Engineer: One asparagine on the target meets both helices of this 65-residue minibinder. The target is a sigma-70 family RNA polymerase sigma factor from Lachnospiraceae, possibly just one domain of it.

The target sequence is: MSITEDELVDSYGTGNAKERFDLIYENYSVFPQLVDCFEIGLFNTILNEKEYNRRAKNSADLGVRVQTSNKSDPTAKMAVERVMIREAIERCDTDGGILKDTDNPEKHKKDIWTIAMMRREYEVFDSFLNALKGDEYQITYKYIHKDLSVAKIGEERNRTEKTIRNKLCETRKKLEKRIIPFFREAI

The starting binder is: SDERIRRVERSIAIAEEFLARYRRASSSGARSSDASDEIIENLEYLIDQLQERLEALQDESAADQ

Structure prediction before any mutation:
């Protein structure tokens, strides 16, 4: 595993349907974990920017210097806001004003929509994967989920590496044909 | 084996929800009919294949008992 959650989300958000398919296939075993990690970071970024910018505004409005301690402003309003931000990200609801007073609302909006698309498209991919039968399923699942080498899969199934590579290539093309149209016509 | 059954059952539920979404979109005229028809047929095929897999897994589980 060498790709970071930031790299994955950035690549996914700018990729076409084929590129998005490739990102899922090549990162299948860690893909949901990386999306979850990115979401946590996004939540914290939004929260921190809103708190910082609100404090700066309050200081300017009152003409009074505001103490900047993590315990200087605990309120029920902050607890409600955390819940609202988390729910907005989870529901992909960017119109409710939760991005107001952040440093880059349009980037945050794009990122929220990207991770929702990533989760939805991963579910589509996984459904087609689970419909594979026999050797197609076993070989592909071992390769992308268990991260086993072609050599190891060949040893376990008493097949040559060439046979395993050919089967992986054939099955990947089958999945591409079925899945890419969904990514192209996403709703 | 029970885990595989649950994974396939979840996949069926997801595919059925997508099928319902695409059928509603097609009925309202919100999307092109040719592209929607191809996706709907693909989802129907997917559900059929998943149901066959579920039956096979359930038969294996019953035979093991």
């Amino acid at each position: 595993m060498s790709i970071t959650e930031d790299e994955l989300v950035d690549s996914y958000g700018t990729g076409n349907a084929k590129e998005r398919f490739d990102l899922i296939y090549e990162n299948y075993s860690v893909f949901p974990q990386l999306v979850d990690c990115f979401e946590i970071g996004l939540f914290n970024t939004i929260l921190n920017e809103k708190e910082y910018n609100r404090r700066a505004k309050n200081s300017a409005d009152l003409g009074v210097r505001v103490q900047t301690s993590n315990k200087s402003d605990p309120t029920a309003k902050m607890a409600v806001e955390r819940v609202m931000i988390r729910e907005a990200i989870e529901r992909c609801d960017t119109d409710g004003g939760i991005l107001k007073d952040t440093d880059n609302p349009e980037k945050h909006k794009k990122d929220i929509w990207t991770i929702a698309m990533m989760r939805r498209e991963y579910e589509v991919f996984d459904s087609f994967l689970n419909a594979l039968k026999g050797d197609e399923y076993q070989i592909t699942y071992k390769y992308i989920h268990k991260d086993l080498s072609v050599a190891k899969i060949g040893e376990e199934r008493n097949r040559t590496e060439k046979t395993i590579r050919n089967k992986l290539c054939e099955t990947r093309k089958k999945l591409e044909k079925r899945i890419i149209p969904f990514f192209r016509e996403a709703i | 084996s029970d885990e595989r059954i649950r994974r396939v059952e979840r996949s069926i539920a997801i595919a059925e929800e997508f099928l319902a979404r695409y059928r509603r979109a097609s009925s309202s005229g919100a999307r092109s009919s040719d592209a929607s028809d191809e996706i709907i047929e693909n989802l129907e095929y997917l559900i059929d294949q998943l149901q066959e897999r579920l039956e096979a897994l359930q038969d294996e589980s019953a035979a093991d008992q």

Analyst: That asparagine is N130, and the site extends from it across the target's F128 and F182 to I187. Every structure and effect here comes from computed predictions and comparisons between them, not from measurement. Each step mutates the parent, meaning the best binder so far.

Engineer: How does I39N fare against the target compared with the parent?

Analyst: It fares far worse in the prediction. I39, on the binder's second helix, rests against the target's F182 and E185, and with asparagine there the binder has no reliable placement. The likely cause is that a polar amide is a poor substitute for hydrocarbon beside an aromatic ring. I39 stays.

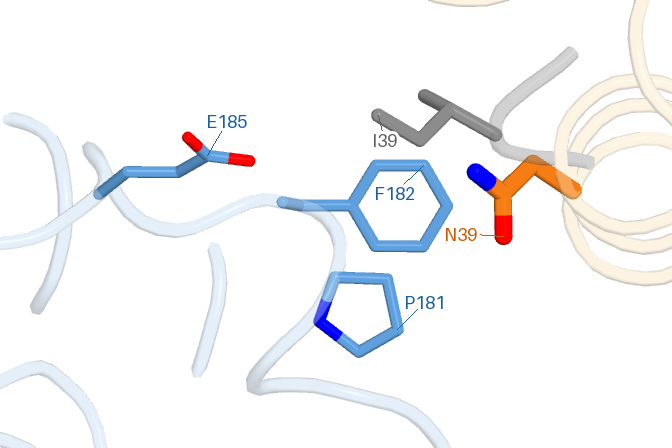
The binder's I39N is shown with target P181, F182 and E185, with the old side chain gray, the new one orange and target residues blue. Each close-up shows one of several predicted models, with close polar atoms joined by dashes; the text follows the consensus of the predictions, so the two can differ.

Engineer: How is binding affected by Q49N?

Analyst: Very negatively, as modelled. Q49, on the second helix, hydrogen bonds to the target's K133. Asparagine keeps the amide but is one carbon shorter, so reach may be the problem. The variant's position is too uncertain to confirm that, and the parent is unchanged.

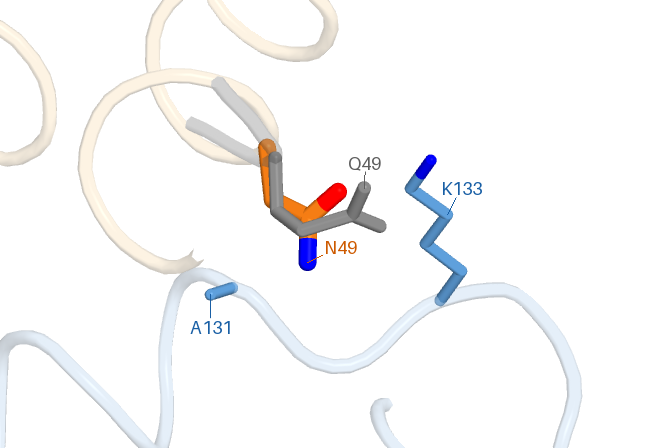
The binder's Q49N is shown with target A131 and K133.

Engineer: Describe the change in predicted affinity from N42G.

Analyst: Predicted affinity falls steeply. N42, on the second helix, lies against the target's F128 and R178 and hydrogen bonds to the R178 backbone. With glycine, no dependable complex emerges. Glycine both removes the side chain and tends to loosen helices, and either could contribute. N42 is kept.

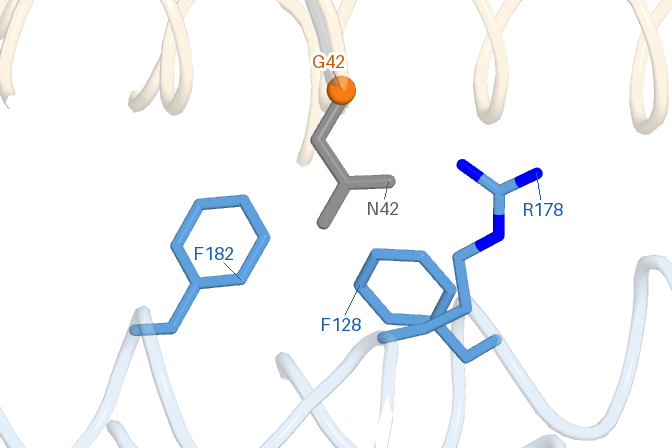
The binder's N42G, laid onto the parent's pose, is shown with target F128, R178 and F182.

Engineer: Would R53Y strengthen the binder's grip?

Analyst: No, it greatly weakens the predicted grip. R53, late in the second helix, hydrogen bonds to the backbone of the target's N130 and L132 and leans on Y137. A rigid, bulky ring may fit that spot poorly, though the variant settles into no trustworthy arrangement that would show it. The mutation is dropped.

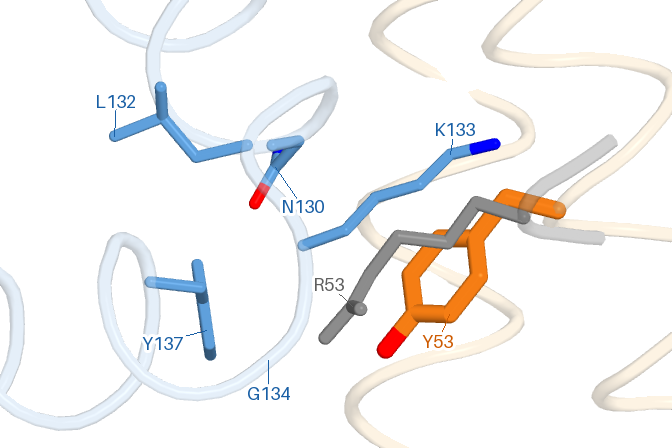
The binder's R53Y is shown with target N130, L132, K133 and Y137.

Engineer: Does the A15S variant bind more tightly or more loosely than the parent?

Analyst: More tightly, according to the prediction. A15, on the first helix, has no steady contact with the target, while serine just grazes the target's S127. A small hydroxyl plausibly suits that polar neighbour, but so light a touch doesn't fully explain the gain. A15S is carried forward.

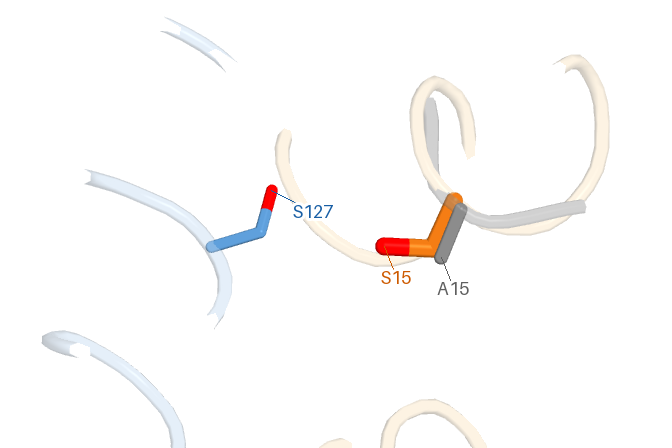
The binder's A15S is shown with target S127.

Engineer: So if I introduce R53E, does binding go down?

Analyst: No, predicted binding goes up by a large margin. Position 53 gives up its contacts with the target's N130, L132 and Y137, and the glutamate settles against the target's K133. Meanwhile R4, on the binder's first helix, takes over the vacated site, bonding to the N130 and L132 backbone and resting on Y137.

The inference is that an acid suits the neighbouring lysine while another arginine supplies the old bonds. Removing R53 is evidently not sufficient, since tyrosine does that too. R53E joins A15S in the parent.

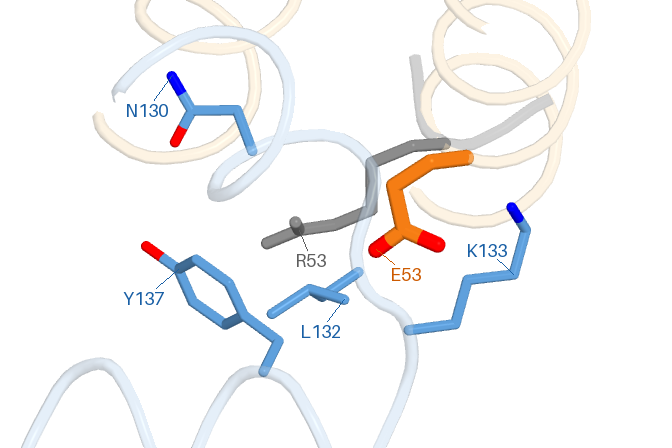
The binder's R53E is shown with target N130, L132, K133 and Y137.

Engineer: How does Q49E fare compared with this parent?

Analyst: About equally, by prediction. In this parent, Q49 bonds to the target's K133 through its own backbone. Glutamate instead forms a salt bridge with the target's R178, while the binder's R7 stops pressing on target N130, so gains and losses may cancel. Glutamate also keeps the length that asparagine lacks, though those mutations are made on different parents. Q49 stays.

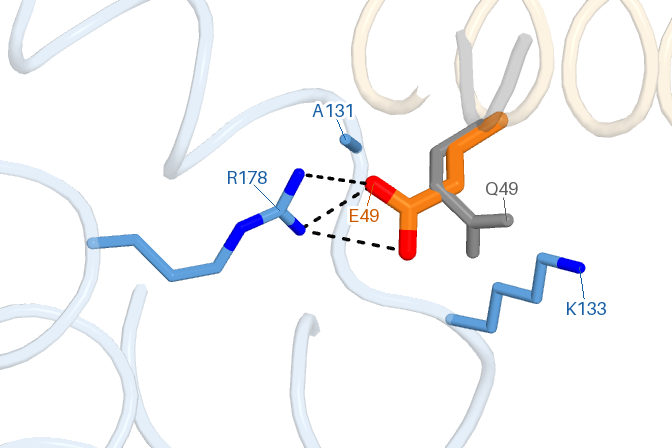
The binder's Q49E is shown with target A131, K133 and R178.

Engineer: What does R7M do to binding?

Analyst: The computed effect is negative. From the first helix, R7 forms a salt bridge with the target's D126, hydrogen bonds to Y28 and N130, and lies against N130 and Y141. Methionine only brushes the target's N130 and Y137, and the binder's R31 also loses contact with target I187. Methionine is long but has no charge or hydrogen bond donors, which probably explains the loss. R7 is retained.

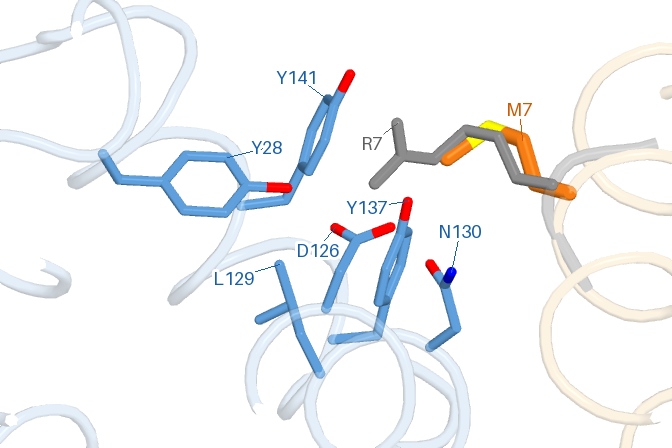
The binder's R7M is shown with target Y28, D126, N130, Y137 and Y141.

Engineer: What happens to predicted affinity with S15Q?

Analyst: Predicted affinity falls sharply. Where serine only skims the target's S127, glutamine presses on it and hydrogen bonds to both S127 and the E123 backbone. Farther along the first helix, however, the binder's F18 leaves target V124, and its Y22 loses both a bond to the target's E185 backbone and contact with I187.

The longer side chain seems to make its local bonds at the expense of the helix's wider fit. That agrees with both alanine and serine doing better here. S15 stays.

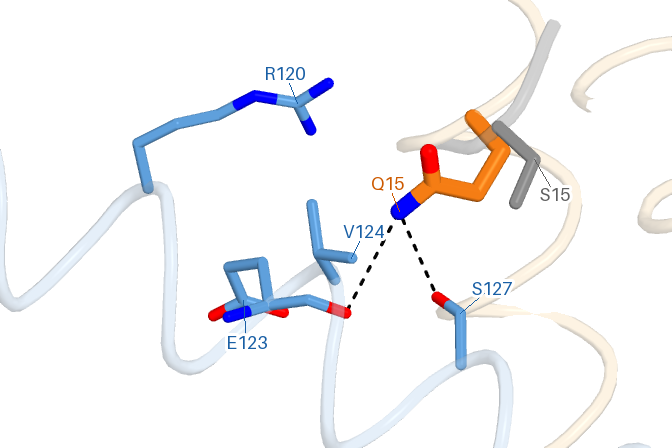
The binder's S15Q is shown with target R120, E123, V124 and S127.

Engineer: Would E16K tighten the hold on the target?

Analyst: No, modelled binding stays roughly where it is. Neither residue at this first-helix position makes steady contact with the target, which is probably why reversing the charge matters little. The binder's Y22 loses its bond to the target's E185 backbone, and R31 comes off target I187, at no evident cost. The parent keeps E16.

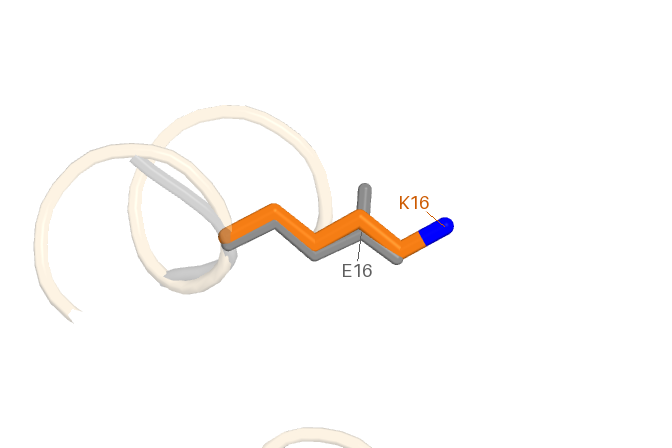
The binder's E16K is shown, with no target residue close enough to be drawn.

Engineer: Is R31A a tighter or a looser binder than the parent?

Analyst: Neither; it is expected to bind about as well. R31, in the loop between the binder's helices, rests on the target's I187, and alanine makes no lasting contact. That suggests the loop contact contributes little. The mutation isn't carried forward.

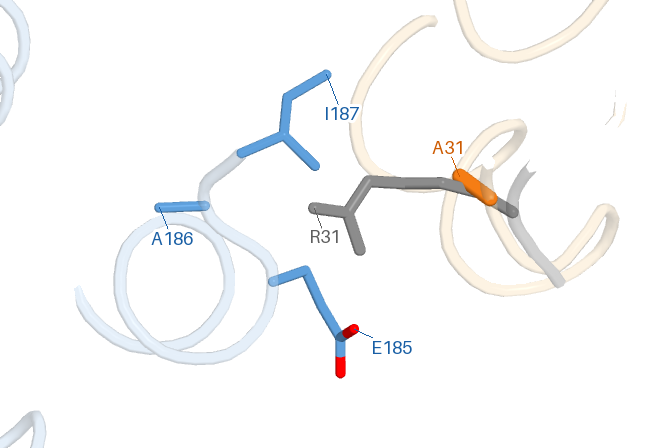
The binder's R31A is shown with target E185, A186 and I187.

Engineer: If I put in Y45I, does binding drop?

Analyst: No, it holds steady in the prediction. Y45, on the second helix, lies against the target's R178, which isoleucine hardly reaches. The binder's Q49 gains a hydrogen bond to R178 and loses its backbone bond to target K133, and the binder's R7 no longer presses on target N130. The new bond may make up for the missing ring. Y45 remains.

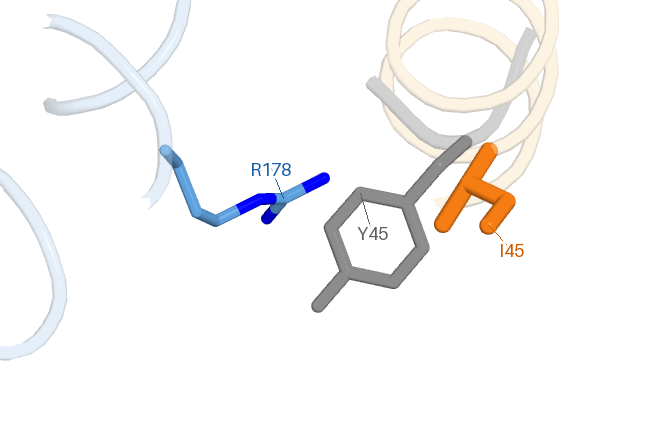
The binder's Y45I is shown with target R178.

Engineer: How does I39L compare with the parent?

Analyst: It is predicted to fare about equally. Leucine keeps isoleucine's contacts with the target's F182 and E185 and adds P181, without a clear benefit. Set beside the large loss with asparagine, this suggests that the position needs hydrophobic bulk and is tolerant about where the side chain branches. The parent keeps I39.

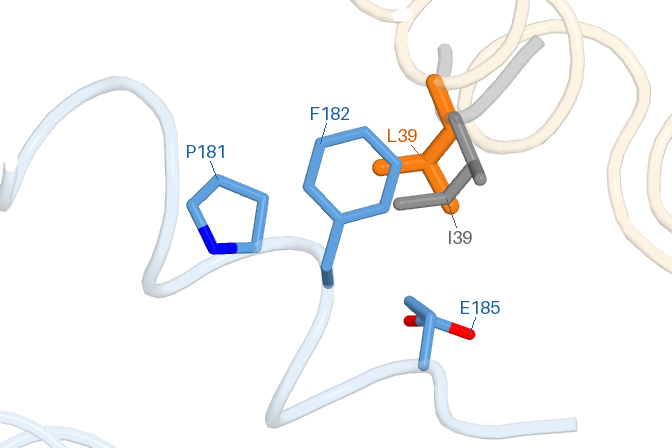
The binder's I39L is shown with target P181, F182 and E185.

Engineer: How is binding affected by E52S?

Analyst: It isn't, really, as far as the prediction shows. In this parent E52, on the second helix, makes only glancing contact with the target's K133, whereas serine hydrogen bonds to it. Exchanging a loose charge attraction for a hydrogen bond may be an even trade. E52 stays.

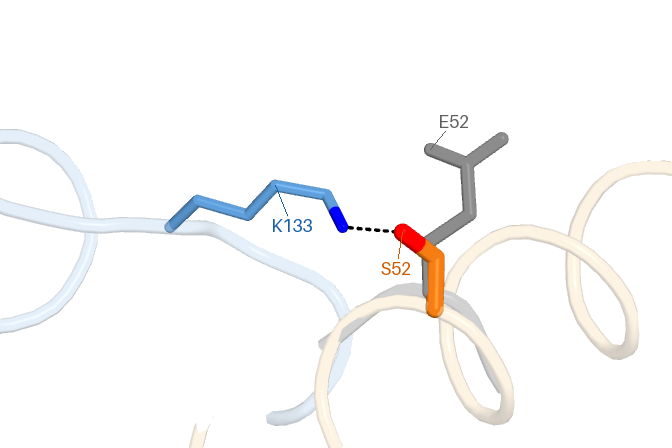
The binder's E52S is shown with target K133.

Engineer: Describe how predicted affinity responds to R31G.

Analyst: Predicted affinity holds steady. Like alanine, glycine gives up the arginine's contact with the target's I187 and makes no stable one of its own. The loop apparently tolerates both the missing side chain and the added flexibility. The parent is unchanged.

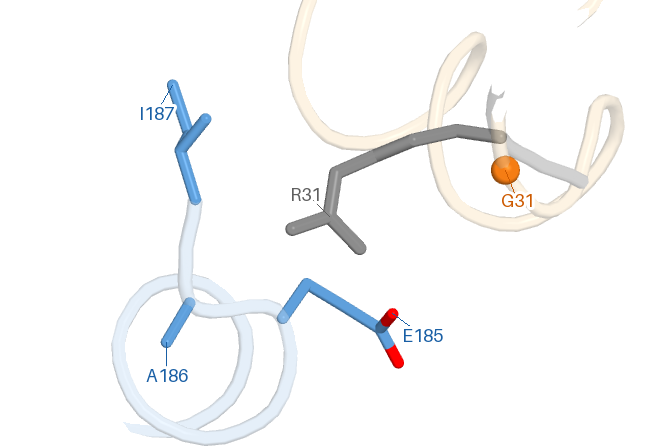
The binder's R31G is shown with target E185, A186 and I187.

Engineer: Which design is best overall?

Analyst: The A15S/R53E variant. It is predicted to bind far better than the starting design, and its interface is modelled with confidence.

Its sequence is: SDERIRRVERSIAISEEFLARYRRASSSGARSSDASDEIIENLEYLIDQLQEELEALQDESAADQ

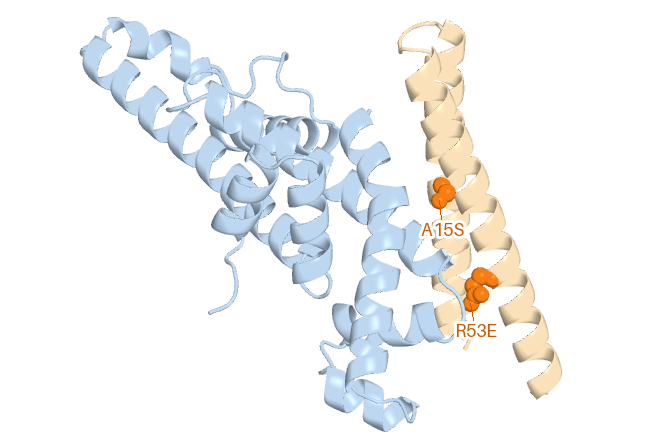
The whole final complex is shown with the target pale blue, the binder pale orange and the A15S/R53E side chains as orange spheres.

Engineer: So what does this target want from a binder?

Analyst: Around the target's N130, the predictions favor arginines from the binder's first helix. R7 pairs with target D126 and bonds to Y28 and N130, and methionine is a poor replacement. R4 reaches the target backbone at N130 and L132, although no mutation tests it directly. Beside the target's K133, binder position 53 does best as glutamate, far ahead of arginine or tyrosine.

Along the target's F128 and F182, they favor a hydrophobic isoleucine or leucine at binder position 39, and an asparagine at 42 that both packs and hydrogen bonds to target R178. The binder's L43 and L46 also cover those rings, and its F18 and Y22 meet target V124 and I187, but their value is inferred from contacts alone. Binder position 15 should stay small, preferably serine, and position 49 accepts glutamine or the equally long glutamate. Positions 16, 31, 45 and 52 tolerate the replacements tried.

The predictions argue against asparagine at 39 or 49, glycine at 42 and tyrosine at 53. They also disfavor glutamine at 15, where new hydrogen bonds come with lost packing farther along the helix.